# Antibody Fv variants against a HicB-like antitoxin

The target is a HicB-like antitoxin of toxin-antitoxin system domain-containing protein.

Target sequence: MKFKVILEPQPEGGYVAYVPALPGCMSQGETKEEALKNIKEAIELYLEVLEERRMGKTLKKFVKHSDKTQIVEVSL

Starting Fv: VH: QVQLVQSGAEVKKPGASVKVSCKAFGYTFTISLIHWVRQAPGQGLEWVGWINAQNGMTRYAQKFQGRVTMTRDTSISTAYMELSRLRSDDTAVYYCARSQLPGFPAMDSWGQGTMVTVSS VL: DIQMTQSPSSVSASVGDRVTIACQASQYVDDFLNWYQQRPGKAPQLLIYKASSLQSGVPSRFSGSGSGTDFTLTINSLQPEDFATYYCQQAFIYPYTFGGGTKLEIK

Here is the predicted structure of the unmutated complex.
């Protein structure tokens, strides 16, 4: 999965990174390399949190069967 | 379905503050951004900033930095924009608008607008 | 800031006409370009997102194209309800910025 990342140099030094496709996903670093490493970790966390909230909202309870049945739990 | 309902019109004097509310209906508020966009009479649209309803993170246009504060109350699905040290060129209709998370950053639902008039 | 320049600023047209509105970004914005319609006295409404994707409920006579810096909104077979002001908006680099608008008037 590929995301375009914007690196903003800061007046006080260092960089802020953000992802235009993921509003609120951002990181910092003293160098470009550090900021990019941190944004990769932030992207992973951002997507994980959003998936958990969507699953908690939209999950439905299914009975698992042996073959191709998927288990989905509904959170209330 | 999706609806954003804003607080009523405000008349303020220069130097005062205004706080506009935006209540969301018909979707899960916390998986969205709430943007604020203003429009001076007879003018175009100007983006003020957004708040991430999930985590409270904000991004403001630089020209409003230091004068604007965006907050939200997830228990009542409501976003707020407060603009301080008002001046006459802040007179505008202030809109709230939603974009979905995750999703493309497009404002797909808009409130009705709140007229803020700043006059002596 | 990315300046968004719309042309023309206004256009007069007749029902049934084809209208094209241009939007140019001062810097690269990929396909992070949205189009909004605003009828007089109303809030804006999303028409096109991501340069060319039609928002749900928007008539197919609207289409968008472009990427990078040059974008176009096209309205085929203009209808009476299409007389409004149209704004492009980039969502790539903060702050998000709008074009100056194109007012579409009945001839």
């Amino acid at each position: 999965m590929k995301f375009k990342v914007i690196l903003e140099p800061q007046p006080e030094g260092g960089y802020v990174a953000y992802v235009p496709a993921l509003p609120g996903c951002m990181s910092q670093g003293e160098t470009k390399e550090e900021a990019l490493k941190n944004i990769k970790e932030a992207i992973e966390l951002y997507l994980e949190v959003l998936e958990e909230r969507r699953m908690g909202k939209t999950l439905k309870k299914f009975v698992k069967h042996s073959d191709k049945t998927q288990i989905v739990e509904v959170s209330l | 379905q999706v609806q954003l309902v804003q607080s009523g019109a405000e008349v303020k004097k220069p130097g005062a503050s205004v706080k506009v509310s935006c209540k969301a209906f018909g979707y899960t508020f916390t998986i969205s951004l709430i943007h604020w966009v203003r429009q001076a009479p007879g003018q175009g649209l100007e983006w003020v900033g957004w708040i991430n309803a999930q985590n409270g993170m904000t991004r403001y246009a630089q020209k409003f930095q230091g004068r604007v504060t965006m907050t939200r109350d997830t228990s009542i699905s409501t976003a707020y924009m407060e603009l301080s040290r008002l001046r006459s060129d802040d007179t505008a209709v202030y809109y709230c608008a939603r974009s979905q998370l995750p999703g493309f950053p497009a404002m797909d639902s808009w409130g009705q607008g709140t007229m803020v008039t700043v006059s002596s | 800031d990315i300046q968004m320049t719309q042309s023309p600023s206004s256009v007069s047209a007749s029902v049934g006409d084809r209208v094209t509105i241009a939007c140019q970004a001062s810097q690269y914005v990929d396909d992070f370009l949205n189009w909004y319609q605003q009828r007089p006295g109303k809030a804006p409404q999303l028409l096109i997102y991501k340069a060319s994707s039609l928002q749900s409920g928007v008539p197919s006579r609207f289409s968008g194209s472009g990427s990078g810096t040059d974008f176009t909104l096209t309205i085929n077979s203009l209808q009476p309800e299409d007389f409004a002001t149209y704004y492009c908006q980039q969502a790539f680099i903060y702050p998000y910025t709008f074009g100056g608008g194109t007012k579409l008037e009945i001839k």

All structures and outcomes here come from computation, and none has been measured in an experiment.

## CDR-H3 and the target helix

The first mutant is H:P102Y (H: and L: mark the binder's heavy and light chains, each numbered sequentially; target residues have no prefix). The starting Fv, the initial reference, cannot be placed reliably on the target, so the proline's contacts are unknown. The mutant is more likely to bind, by the model, and becomes the reference. H:Y102 lies against Y46 and V49 on a target helix, where its broad ring probably provides an anchor.

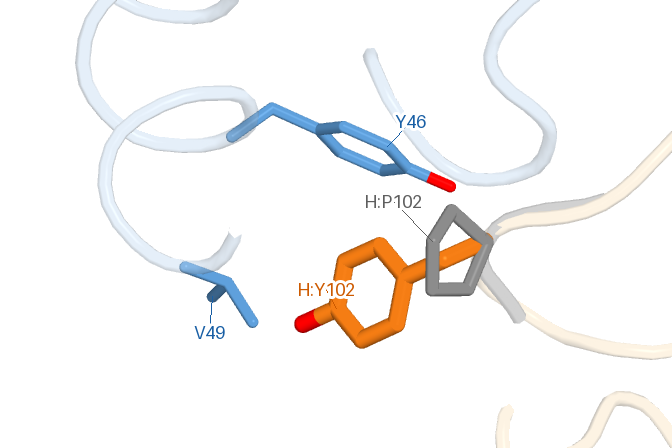
H:P102Y with the old binder laid onto the new pose, showing the old side chain in gray, the new one in orange and target Y46 and V49 in blue. Each close-up shows one of several predicted models, with close polar atoms joined by dashes; some don't hold up in repeat predictions, and the text doesn't count them.

H:G103W replaces a glycine that grazes A21 and P23. This mutant is expected to be a much weaker binder and is dropped. Its placement is uncertain, so contacts offer no explanation, though the indole may be too bulky here.

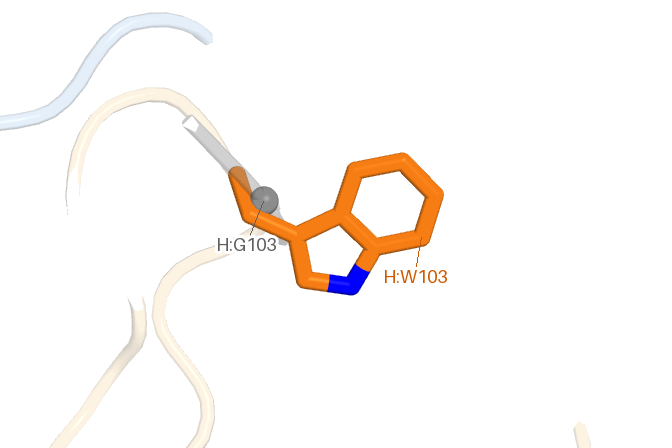
H:G103W, with the mutant laid onto the reference pose.

H:F104P changes a residue with no consistent hold on the target. By the model, binding becomes far more likely, and the substitution is kept. H:P104 only brushes P23, but the backbone hydrogen bond to Y46 passes from H:L101 to H:Y102, and H:W50 leaves G24. Proline restricts the backbone, so the benefit probably comes from loop shape.

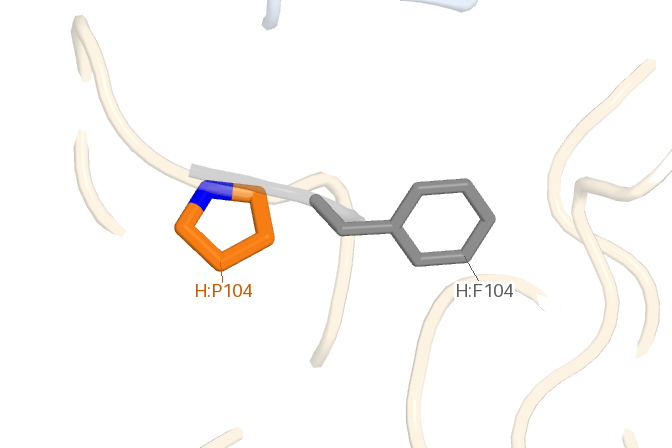
Close-up of H:F104P.

H:P104V exchanges that proline, in light contact with P23, for valine. A weaker binder is expected, so proline stays. The valine finds no lasting contact and the pose shifts. H:Y102 loses its hydrogen bond and packing with Y46, H:W50 moves from M26 to P23 and G24, and H:N52 hydrogen-bonds to the P23 backbone. This supports the idea that proline holds H:Y102 against the helix.

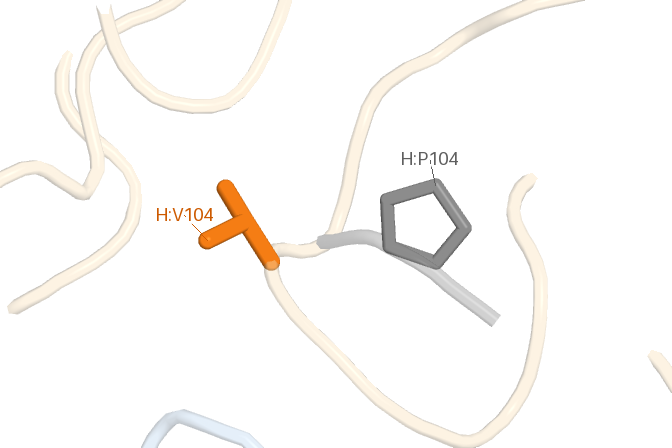
H:P104V, with the old binder laid onto the new pose.

In the reference, H:Y102 spans Y46, V49, L50 and R53, and its backbone hydrogen-bonds to Y46. Mutant H:Y102L is less likely to bind, by the model, and is set aside. Leucine meets only Y46 and L50 and lacks the hydrogen bond; elsewhere H:W50 gains G24 and L:Y28 loses K4. The smaller side chain seems to cover too little of the helix.

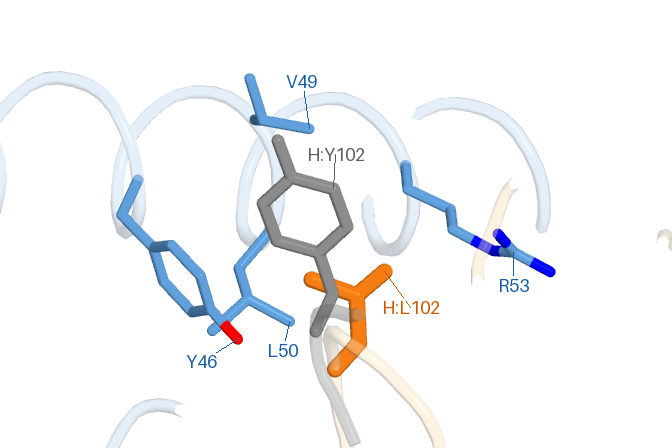
H:Y102L beside target Y46, V49, L50 and R53.

## Light and heavy loops around P20 and P23

L:F92L alters a CDR-L3 ring that rests on K4, I6 and P20. The mutant is expected to bind more weakly, and phenylalanine is retained. Leucine keeps I6 and P20 but misses K4, while L:Y28 also loses K4 and L:I93 loses I6. The ring appears to help seat its neighbours.

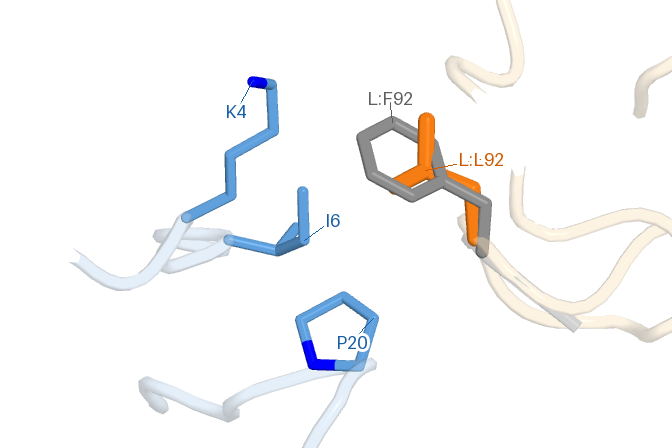
L:F92L with target K4, I6 and P20.

In CDR-L1, L:F32S replaces a ring covering P20 and A21. The model makes this mutant less likely to bind, and the reference stands. Serine only skims P20, and is probably too small and polar for this nonpolar stretch of target loop.

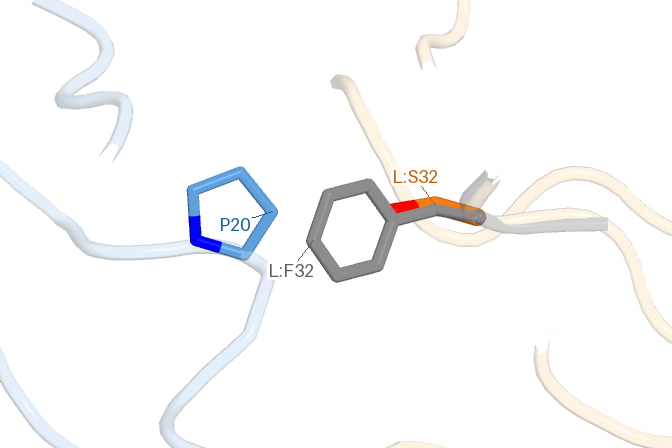
L:F32S near target P20, with the old binder laid onto the new pose.

L:A91G removes the methyl group from a CDR-L3 residue at the edge of P20. The result is expected to be a stronger binder and becomes the reference. Glycine makes the same faint contact, so the contacts do not explain the gain. Extra room or backbone freedom may help the loop settle.

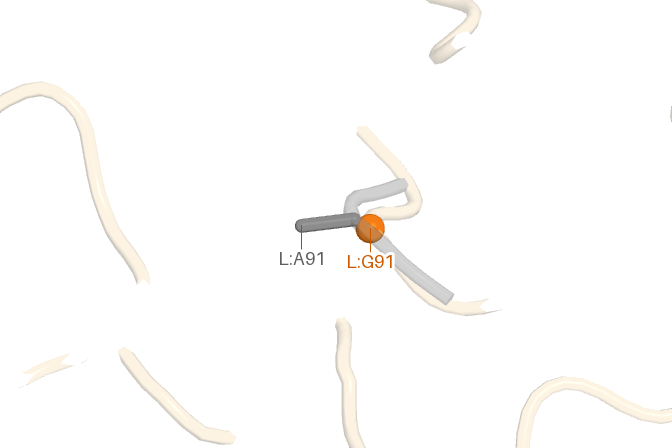
Close-up of L:A91G.

H:L101M varies a CDR-H3 residue in glancing contact with P23, G24 and Y46. Binding is about as likely as before, by the model, and leucine stays. Methionine brushes P23 and Y46, suggesting that neither side chain contributes much directly.

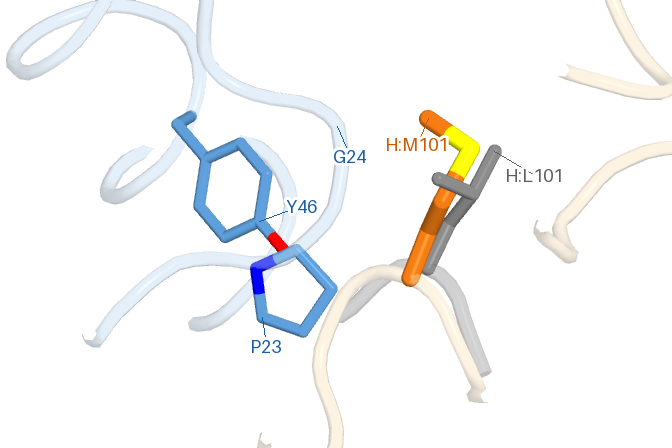
H:L101M with target P23, G24 and Y46.

L:F32W enlarges the ring over P20 and A21. A much weaker binder is expected, and the substitution is discarded. Tryptophan meets the same residues, which leaves the loss unexplained by contacts. The space may be too tight to take an indole without strain.

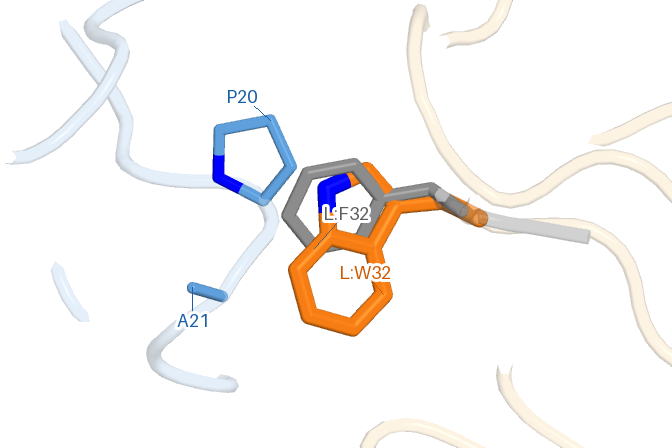
L:F32W with target P20 and A21.

L:F32L swaps the same phenylalanine, on P20 and A21, for an aliphatic side chain. Expected binding is essentially unchanged, so the reference keeps phenylalanine. Leucine holds P20, while H:P105 takes up A21. Moderate size and nonpolar character seem to matter more here than aromaticity.

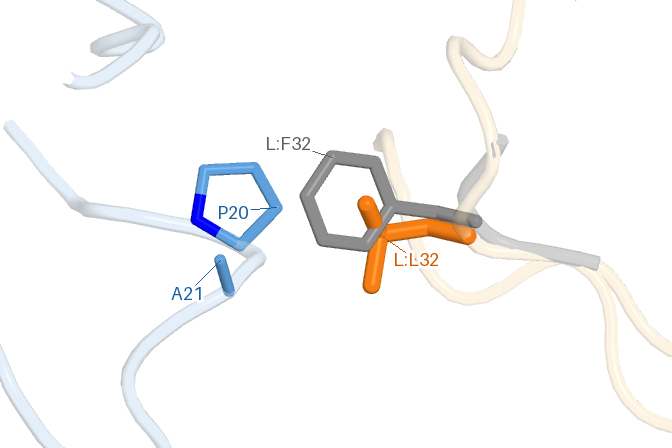
L:F32L with target P20 and A21.

## The base of CDR-H3

H:S99I replaces a serine that makes no persistent contact with the target. The mutant is more likely to bind, by the model, and is carried forward. Isoleucine reaches P23, probably adding hydrophobic burial around the proline ring that serine cannot supply.

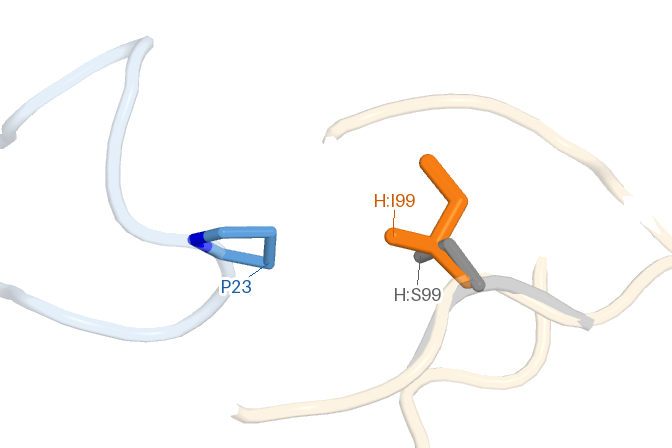
H:S99I beside target P23.

At the other end of the loop, H:M107F changes another residue without a regular target partner. It is expected to be about as strong a binder as the reference and is not adopted. Phenylalanine does not engage the target either, which may explain the indifference, although H:P105 loses its contact with P23.

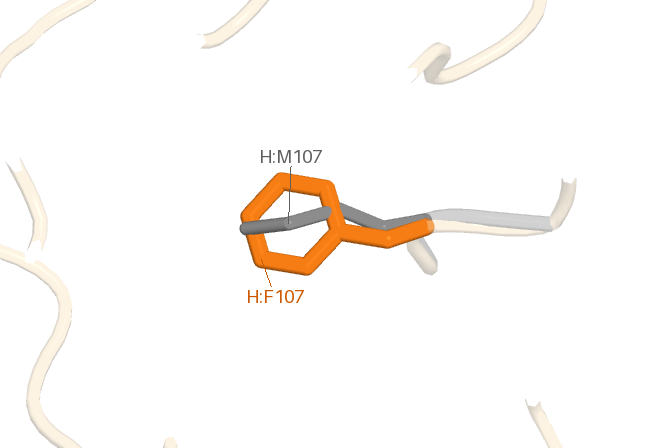
H:M107F, with the old binder laid onto the new pose.

## The middle of CDR-H3 and CDR-L3

H:G103Y puts a phenol ring on the glycine, which now just grazes P23. By the model, this mutant is far less likely to bind, and glycine stays. The tyrosine hydrogen-bonds to K57 and H:L101 settles against P23, so the contacts do not account for the drop. As with tryptophan, a large ring may crowd the site or strain the loop.

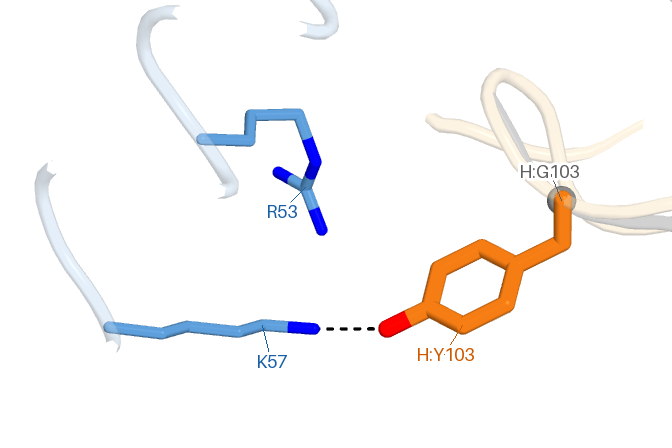
H:G103Y with target R53 and K57.

L:Y94P replaces a CDR-L3 tyrosine that lies against Y18, on a target strand, and hydrogen-bonds to it through its own backbone. The mutant is expected to be a far weaker binder and is rejected. Both interactions vanish, leaving a faint contact with E8, while H:M57 picks up M26. Proline has neither an aromatic ring nor a backbone NH, and both absences may matter.

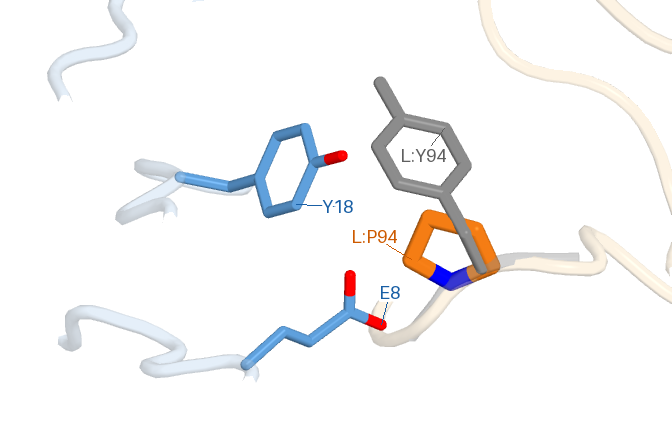
L:Y94P with target E8 and Y18.

H:G103D introduces a charge at the glycine bordering P23. The modelled likelihood of binding is about the same, and the reference is unchanged. Aspartate forms a salt bridge with K57, perhaps offset by the cost of desolvation or lost flexibility. Its tolerance suggests that the aromatics suffer from their bulk, and that glycine is not strictly required.

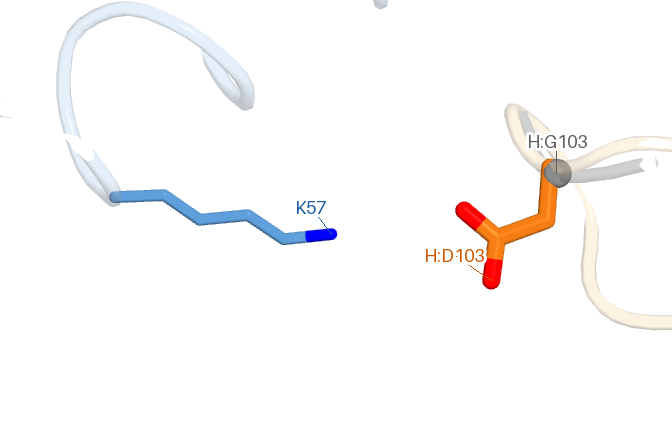
H:G103D beside target K57.

H:P105D replaces a proline that sits against P23. Binding is much less likely, by the model, so proline is retained. Aspartate still meets P23, and the contacts alone give no reason. Plausibly, the substitution both loosens the loop and presses a charge against a nonpolar surface.

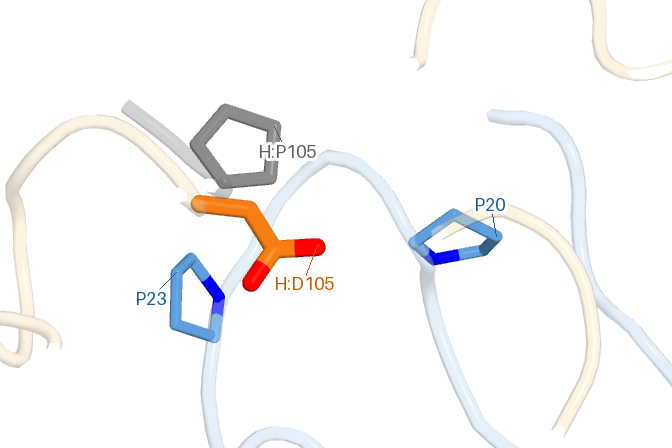
H:P105D with target P20 and P23.

## The whole interface

The best design carries H:S99I/H:P102Y/H:F104P/L:A91G. It is expected to be a far stronger binder than the starting Fv, and its interface is predicted with confidence.

Final Fv: VH: QVQLVQSGAEVKKPGASVKVSCKAFGYTFTISLIHWVRQAPGQGLEWVGWINAQNGMTRYAQKFQGRVTMTRDTSISTAYMELSRLRSDDTAVYYCARIQLYGPPAMDSWGQGTMVTVSS VL: DIQMTQSPSSVSASVGDRVTIACQASQYVDDFLNWYQQRPGKAPQLLIYKASSLQSGVPSRFSGSGSGTDFTLTINSLQPEDFATYYCQQGFIYPYTFGGGTKLEIK

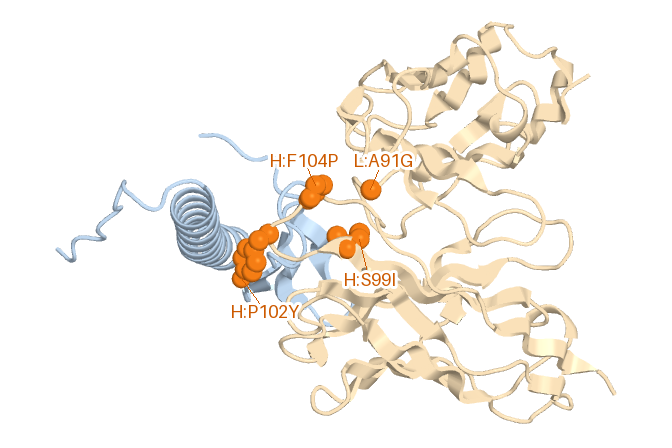
The final complex, with the target in pale blue, the binder in pale orange and side chains that differ from the start as orange spheres.

The predictions favor a closely fitted, nonpolar surround for the target loop from P20 to G24. H:I99, H:P105 and H:L33 gather around P23, while L:32 needs a medium-sized hydrophobic side chain, phenylalanine or leucine, against P20. Aromatic residues carry the neighbouring surfaces: H:Y102 on the helix from Y46 to R53, L:F92 across K4, I6 and P20, and L:Y94 on Y18, with both binder tyrosines adding backbone hydrogen bonds. Proline at H:104 and glycine at L:91 are favored despite minimal contact, probably for their effect on loop shape.

The modelled interface also includes H:W50 on M26, L:Y28 on K4, L:I93 on I6, and salt bridges from H:R59 to E8 and L:D30 to K4. Like H:L33, these positions are not varied, so their preferences are untested.

The predictions disfavor large rings at H:103, tryptophan or serine at L:32, leucine at H:102 or L:92, phenylalanine or valine at H:104, proline at L:94 and aspartate at H:105. A new hydrogen bond or salt bridge to K57 is not by itself enough to improve predicted binding.